A minibinder against a bacterial Fur family transcriptional regulator

The binder covers a patch of short helices and neighbouring loops on a bacterial Fur family transcriptional regulator, where a small hydrophobic centre is bordered by polar and charged side chains.

Target sequence: MAKTTKQNKTENDERLNERLAHSGMRLTPQRRHVHEVLREKMDHPTADQVFLRAKETMPEISMATVYNSLDALVSCGLVRQVNADRGATRYCHNMQPHSHFYCDECGSVHDILQTVSPDDANFRMPRGFRLENIETTIHGKCPECSSSKKPRSNQIL

Starting binder, 86 residues: NRAYEELLRRYERFFRELGRRIERIADELIDEGFPEEFVLDLIFGSFSITEGAGNERLERFVERYLKDLYEDIREFLERFERELAQ

Predicted complex (target, then binder):
Amino acid sequence: MAKTTKQNKTENDERLNERLAHSGMRLTPQRRHVHEVLREKMDHPTADQVFLRAKETMPEISMATVYNSLDALVSCGLVRQVNADRGATRYCHNMQPHSHFYCDECGSVHDILQTVSPDDANFRMPRGFRLENIETTIHGKCPECSSSKKPRSNQIL
Amino acid sequence: NRAYEELLRRYERFFRELGRRIERIADELIDEGFPEEFVLDLIFGSFSITEGAGNERLERFVERYLKDLYEDIREFLERFERELAQ
């Protein structure tokens, strides 16, 4: 039987339920919906942005439930927190190995598919510390902010 | 709506703690034997208990677990609405 949109949702629900249950948590319609909202766009929304998007199709959802859902999804490893130094916490649904590029001029956050693994970085942990994950952050100018200053060499064909 | 978004972020700690309280209450309801789907819809969805009027077991639960929660939410919403209007 060919896969359908409904069949894909069922498979995603099974994966979501398995990850939540492994962490001692329940799958709820609200947690499912918050995860769907995060997967709809390839961006890095804040919790209030997730809330506003979630309310469009689930008007009864509360901000407290959104935080509970985001925390649950992070705890079970389906969502990653992306912290800026002075910005609000952002959330990323892309759990494939990748790095985050922060534009220091406009504050945009972008996925970079290249990352650093524990083996590549040759990390040694102090006694009693258990390494579970490494996140790489990259700072610079995004393409839009870079294009506001024309590079002089670009005029050489 | 930028002011609304900023106010939501300002109260992050309140919302996180509220979410934890709601989850604990849901767990207690499930442990009391209420159907899981009913509990999750009641607590995480439309937070209303009017359909339970006359159910003595549910009314005792409301008094034990929800009375203080409702008061805290009411006080917060009054404060939130005042700050948003400024």

The binder's first helix crosses target Met63, Ala64, Tyr67 and Asn68, while its second lies by target Arg26, Thr28 and Gln30. Every structure here, and every verdict on whether an edit helps binding, is computed rather than measured. Each design is made from, and compared with, the best so far, called the baseline.

1. Leucine in place of Ile30, with isoleucine in place of Phe44, is predicted to be strongly deleterious. In the baseline, Ile30 only grazes target Arg26, while Phe44 on the second helix rests against target Gln30 and Thr65. The variant has no reliable pose. Losing the ring is a plausible cause, but the two edits cannot be separated.

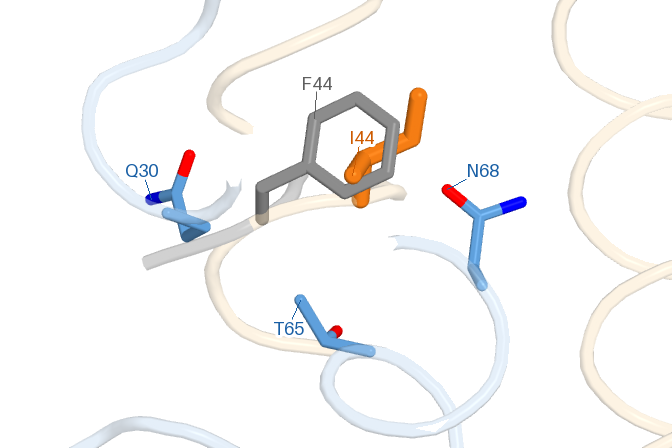
Isoleucine in place of Phe44 near target Gln30, Thr65 and Asn68, with the old side chain gray, the new one orange and target residues blue. The close-ups each come from a single predicted structure, whose polar contacts are dashed; a bond that most other predictions lack is treated as absent in the text.

2. With phenylalanine in place of Tyr4 and leucine in place of Arg16, predicted affinity is far lower. Tyr4 lies against target Phe51 and Leu52. Arg16, midway along the first helix, touches target Tyr67, forms a salt bridge with Asp71 and hydrogen-bonds to Tyr91. Leucine can make neither polar interaction, which may be why no convincing complex emerges, though the other edit could contribute.

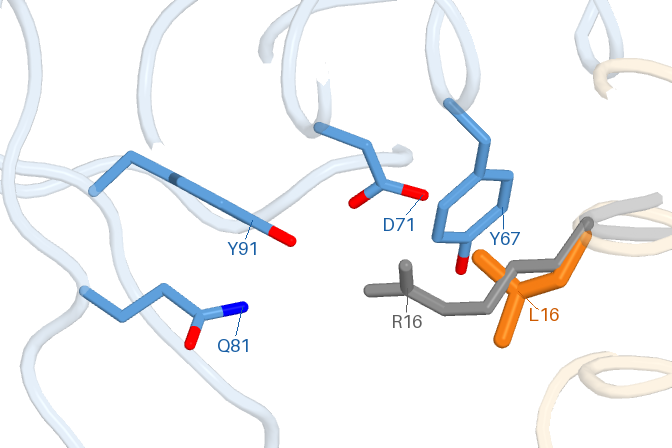
Leucine in place of Arg16, laid onto the baseline pose beside target Tyr67, Asp71 and Tyr91.

3. Asparagine in place of Arg16, alone, ranks far worse. The binder can no longer be placed with confidence. Asparagine is polar but short and uncharged, so the contacts with target Asp71 and Tyr91 probably depend on arginine's reach and charge.

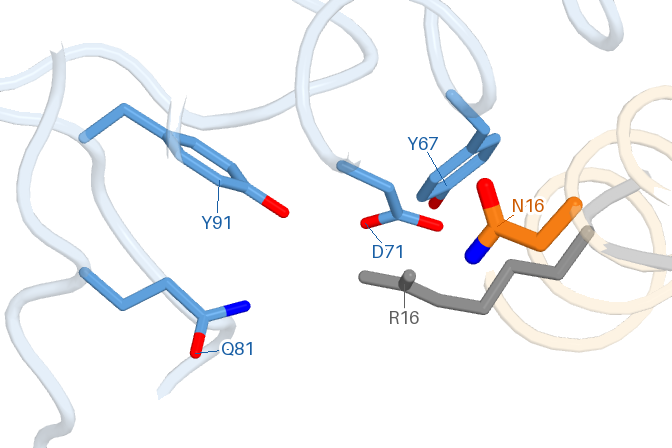
Asparagine in place of Arg16, laid onto the baseline pose beside target Tyr67, Asp71 and Tyr91.

4. Asparagine in place of Glu12 is predicted to impair binding severely. One turn before Arg16, the glutamate leans on target Tyr67. That contact alone does not explain why the variant lacks a dependable pose, although asparagine's poor fit in helices may matter.

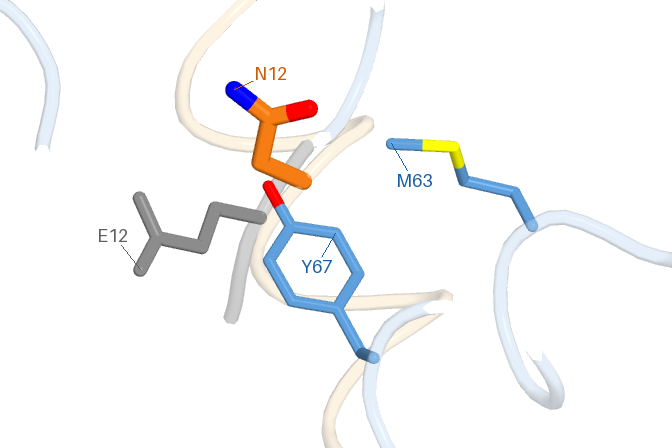
Asparagine in place of Glu12, overlaid on the baseline pose near target Met63 and Tyr67.

5. Isoleucine in place of Gly45 ranks far worse. This second-helix glycine just brushes target Gln30 and Glu60. A branched side chain may find no room there, but the variant's placement is too uncertain to show a clash.

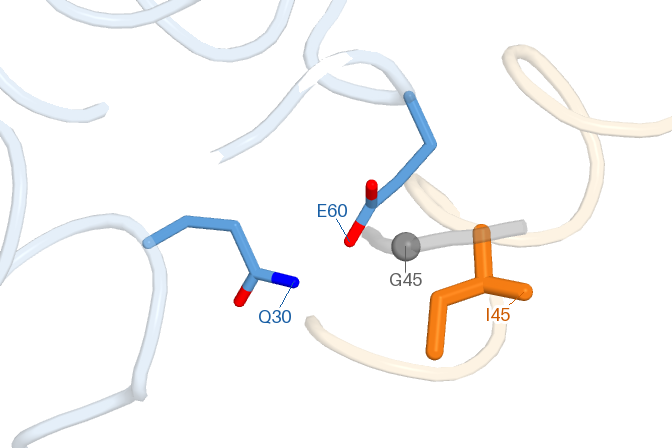
Isoleucine in place of Gly45, near target Gln30 and Glu60.

6. Tyrosine in place of Glu12 and tryptophan in place of Phe15 together give much lower predicted affinity. Both original residues touch target Tyr67, and Phe15 also meets Met63. No trustworthy pose remains. Two larger side chains may crowd the hydrophobic centre, or losing the glutamate may be enough.

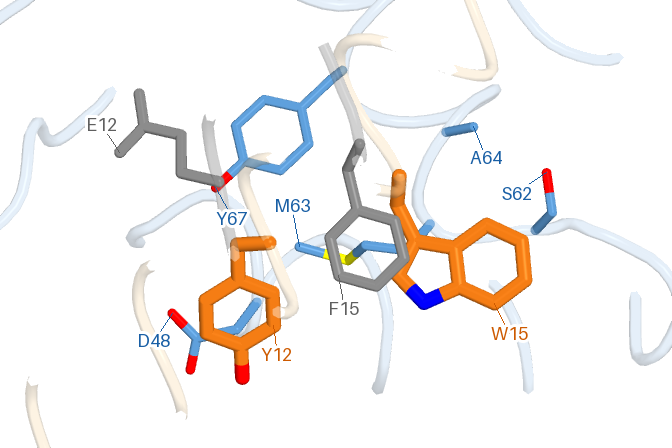
Tryptophan in place of Phe15 and tyrosine in place of Glu12, overlaid on the baseline pose near target Asp48, Met63, Ala64 and Tyr67.

7. Isoleucine in place of Gly19 is predicted to be highly deleterious. The glycine backbone hydrogen-bonds to target Asn68, so the first helix passes very close here. Added bulk would presumably hold it away, consistent with the absence of a well-defined complex.

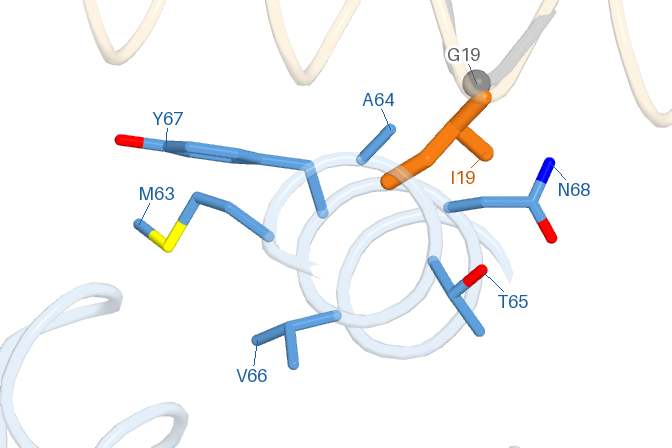
Isoleucine in place of Gly19, laid onto the baseline pose against target Met63 through Asn68.

8. Tyrosine in place of Phe15 is predicted to improve binding greatly. The ring still sits against target Met63 and Tyr67, but the pose shifts. Binder Glu5 and Leu8 now meet target Arg86 and Gly87 respectively, and binder Tyr11 gains a hydrogen bond to target Asp48. Binder Tyr4 and Glu5 leave target Leu52, and Glu5 escapes the like charge of Asp48. The hydroxyl has no evident partner, so the benefit probably comes through this reseating. This design becomes the baseline.

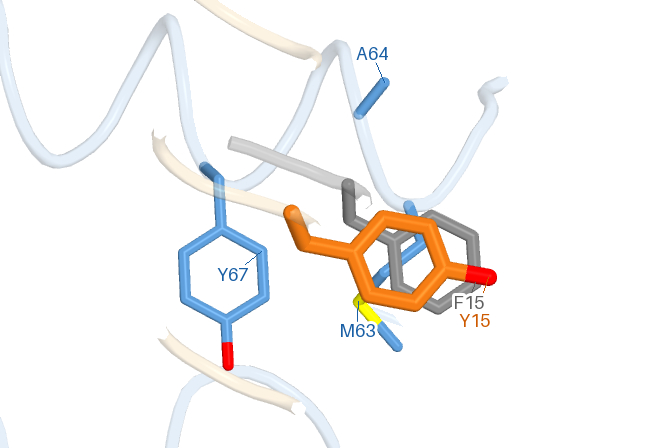
Tyrosine in place of Phe15, with target Met63, Ala64 and Tyr67.

9. Methionine in place of Glu5, with aspartate in place of Glu36, ranks far worse than the new baseline. Glu5 lies against target Arg86 and hydrogen-bonds to the Gly87 backbone, while binder Glu36 pairs with target Arg26. One edit removes a carboxylate and the other shortens its reach, and either might account for the unresolved pose.

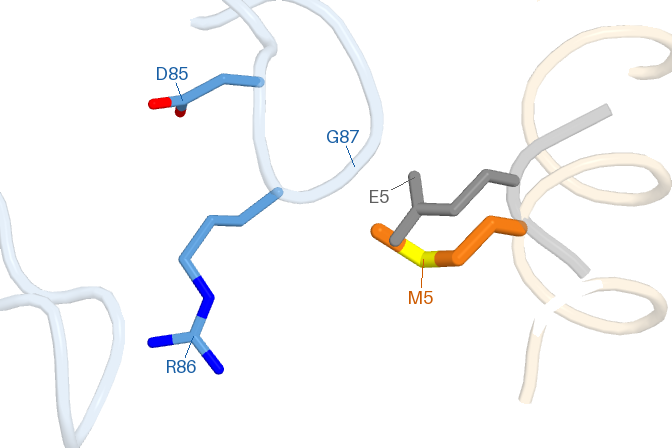
Methionine in place of Glu5, by target Asp85, Arg86 and Gly87.

10. For phenylalanine in place of Leu18, predicted affinity is much lower. Leu18 covers target Ala64 from the first helix. The variant finds no clear docking position, which suggests that a rigid ring is too large for this close approach.

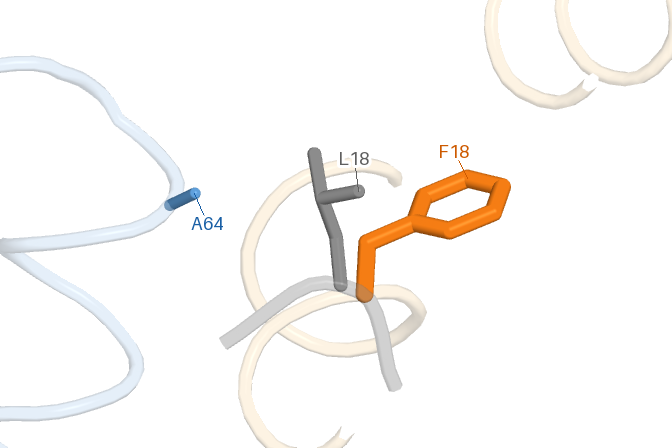
Phenylalanine in place of Leu18, overlaid on the baseline pose at target Ala64.

11. Phenylalanine in place of Tyr11 is predicted to be strongly deleterious. Tyr11 both touches and hydrogen-bonds to target Asp48. Removing just its hydroxyl leaves no reliable pose, so that hydrogen bond is probably important to the shifted arrangement.

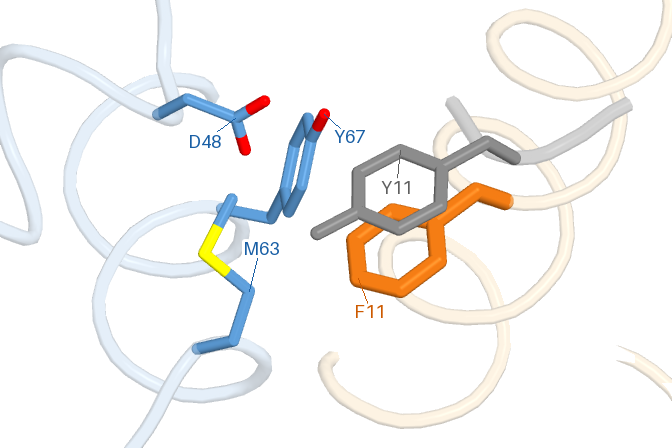
Phenylalanine in place of Tyr11, with target Asp48, Met63 and Tyr67.

12. Arginine in place of Ile30 ranks far worse. The isoleucine makes only glancing contact with target Arg26, and the edit puts another positive charge beside it. Repulsion is a reasonable guess, though there is no credible pose in which to check it.

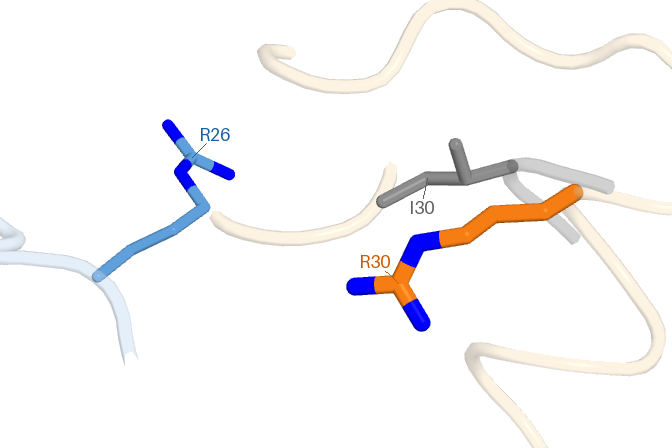
Arginine in place of Ile30, next to target Arg26.

13. Alanine in place of Gly19 and tyrosine in place of Phe47 are together predicted to impair binding badly. Phe47, in a loop, has no consistent target contact, whereas Gly19 bonds through its backbone to target Asn68. The complex becomes uncertain, perhaps because even a methyl group is too much at position 19, but the loop edit cannot be excluded.

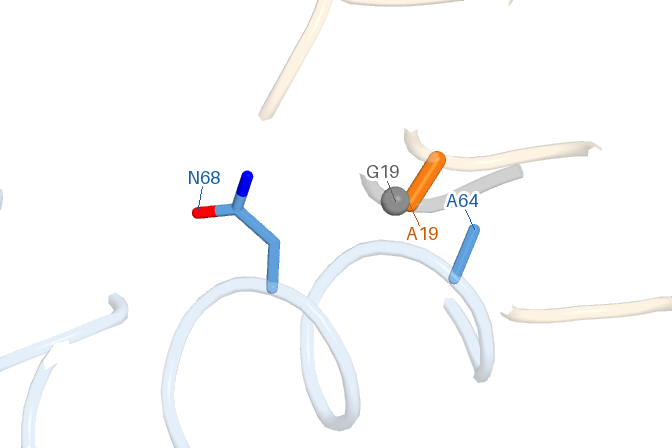
Alanine in place of Gly19, near target Ala64 and Asn68.

14. Serine in place of Leu8, with glutamate in place of Asp27, gives far lower predicted affinity. Leu8 rests on target Gly87, and Asp27 forms a salt bridge with target Arg26. Serine offers less packing surface and glutamate moves the charge outward. With the binder's position unresolved, neither can be singled out.

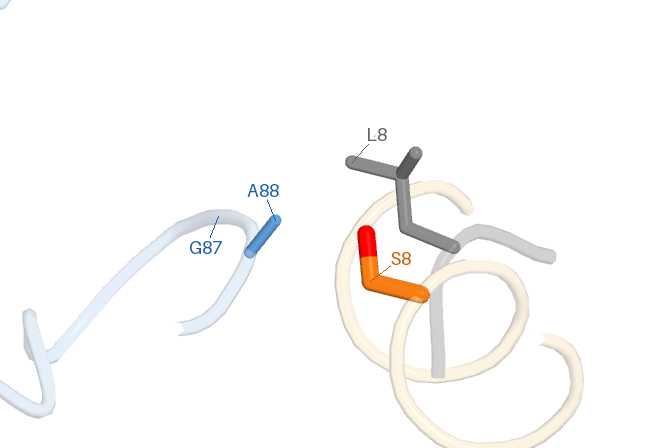
Serine in place of Leu8, by target Gly87 and Ala88.

15. Serine in place of Asn1, with aspartate in place of Leu40, is predicted to be beneficial. Position 1 makes no lasting contact before or after. Leu40 on the second helix lies against target Arg26, whereas Asp40 forms a salt bridge with it and touches Thr28. Binder Glu36 gives up its own bridge to Arg26, and Phe44 loses contact with target Asn68. The new charge pair is the likelier source of the gain, though it is not tested alone. Both edits pass into the baseline.

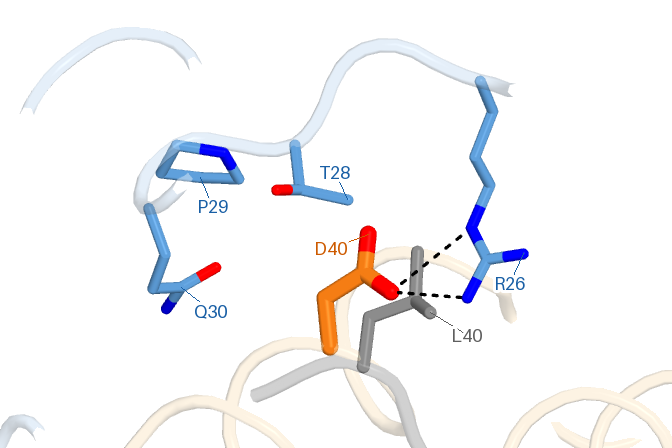
Aspartate in place of Leu40, with target Arg26, Thr28, Pro29 and Gln30.

16. Arginine in place of Tyr11, with isoleucine in place of Phe44, ranks far worse. Arg11 trades the tyrosine's packing and hydrogen bond for a salt bridge with target Asp48. Ile44 merely skims target Gln30, losing the packing and backbone hydrogen bond at Thr65. Binder Glu12 and Ile30 gain contact with target Tyr67 and Arg26 respectively, but Leu8, Arg9 and Glu12 lose contacts at target Gly87 and Thr89. The losses apparently outweigh the new bridge, and either edit could be responsible.

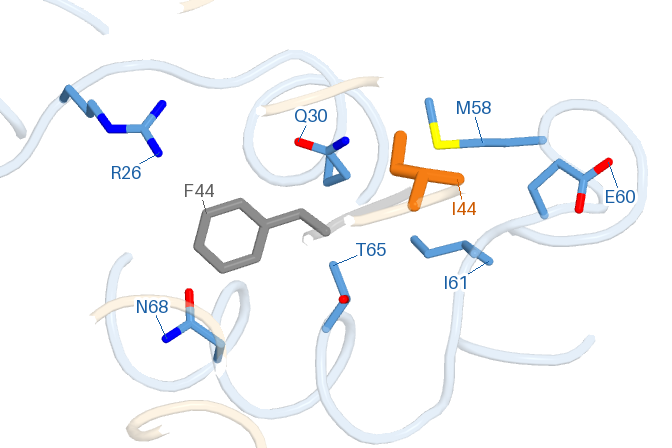
Isoleucine in place of Phe44, among target residues including Gln30, Glu60, Thr65 and Asn68.

The best is design 15, which ranks far better than the start and carries serine in place of Asn1, tyrosine in place of Phe15 and aspartate in place of Leu40.

Final binder: SRAYEELLRRYERFYRELGRRIERIADELIDEGFPEEFVDDLIFGSFSITEGAGNERLERFVERYLKDLYEDIREFLERFERELAQ

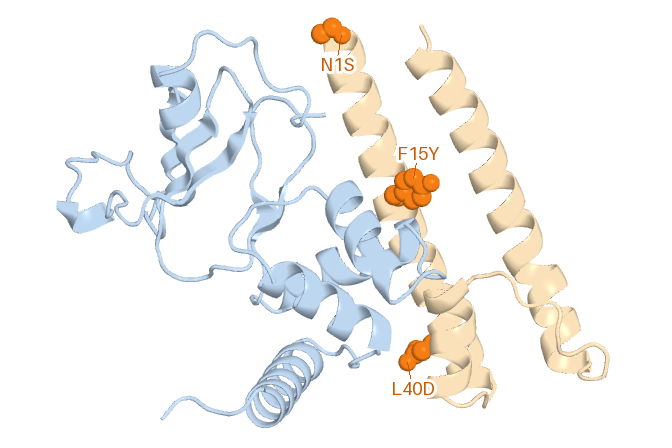
The final complex, with the target pale blue, the binder pale orange and side chains that differ from the start as orange spheres.

The predictions favor a first helix lying close across the target's hydrophobic centre. Binder Tyr15 covers target Met63, Ala64 and Tyr67, the aliphatic Leu18 and Ile22 meet Ala64, and a glycine at 19 lets the backbone reach target Asn68. Around this core they favor matched polar groups: the hydroxyl of Tyr11 for target Asp48, a long, positive Arg16 for target Asp71 and Tyr91, and Glu23 for target Arg31 and Asn68. Binder Glu5, Leu8, Arg9 and Glu12 hold the target loop from Arg86 to Thr89. On the second helix, an acid at 40 facing target Arg26 and a ring at 44 over target Gln30 and Thr65 appear preferred, though both conclusions rest on paired edits. The predictions argue against added bulk at binder positions 18, 19 and 45, asparagine at 12 or 16, loss of the hydroxyl at 11, and positive charge beside target Arg26.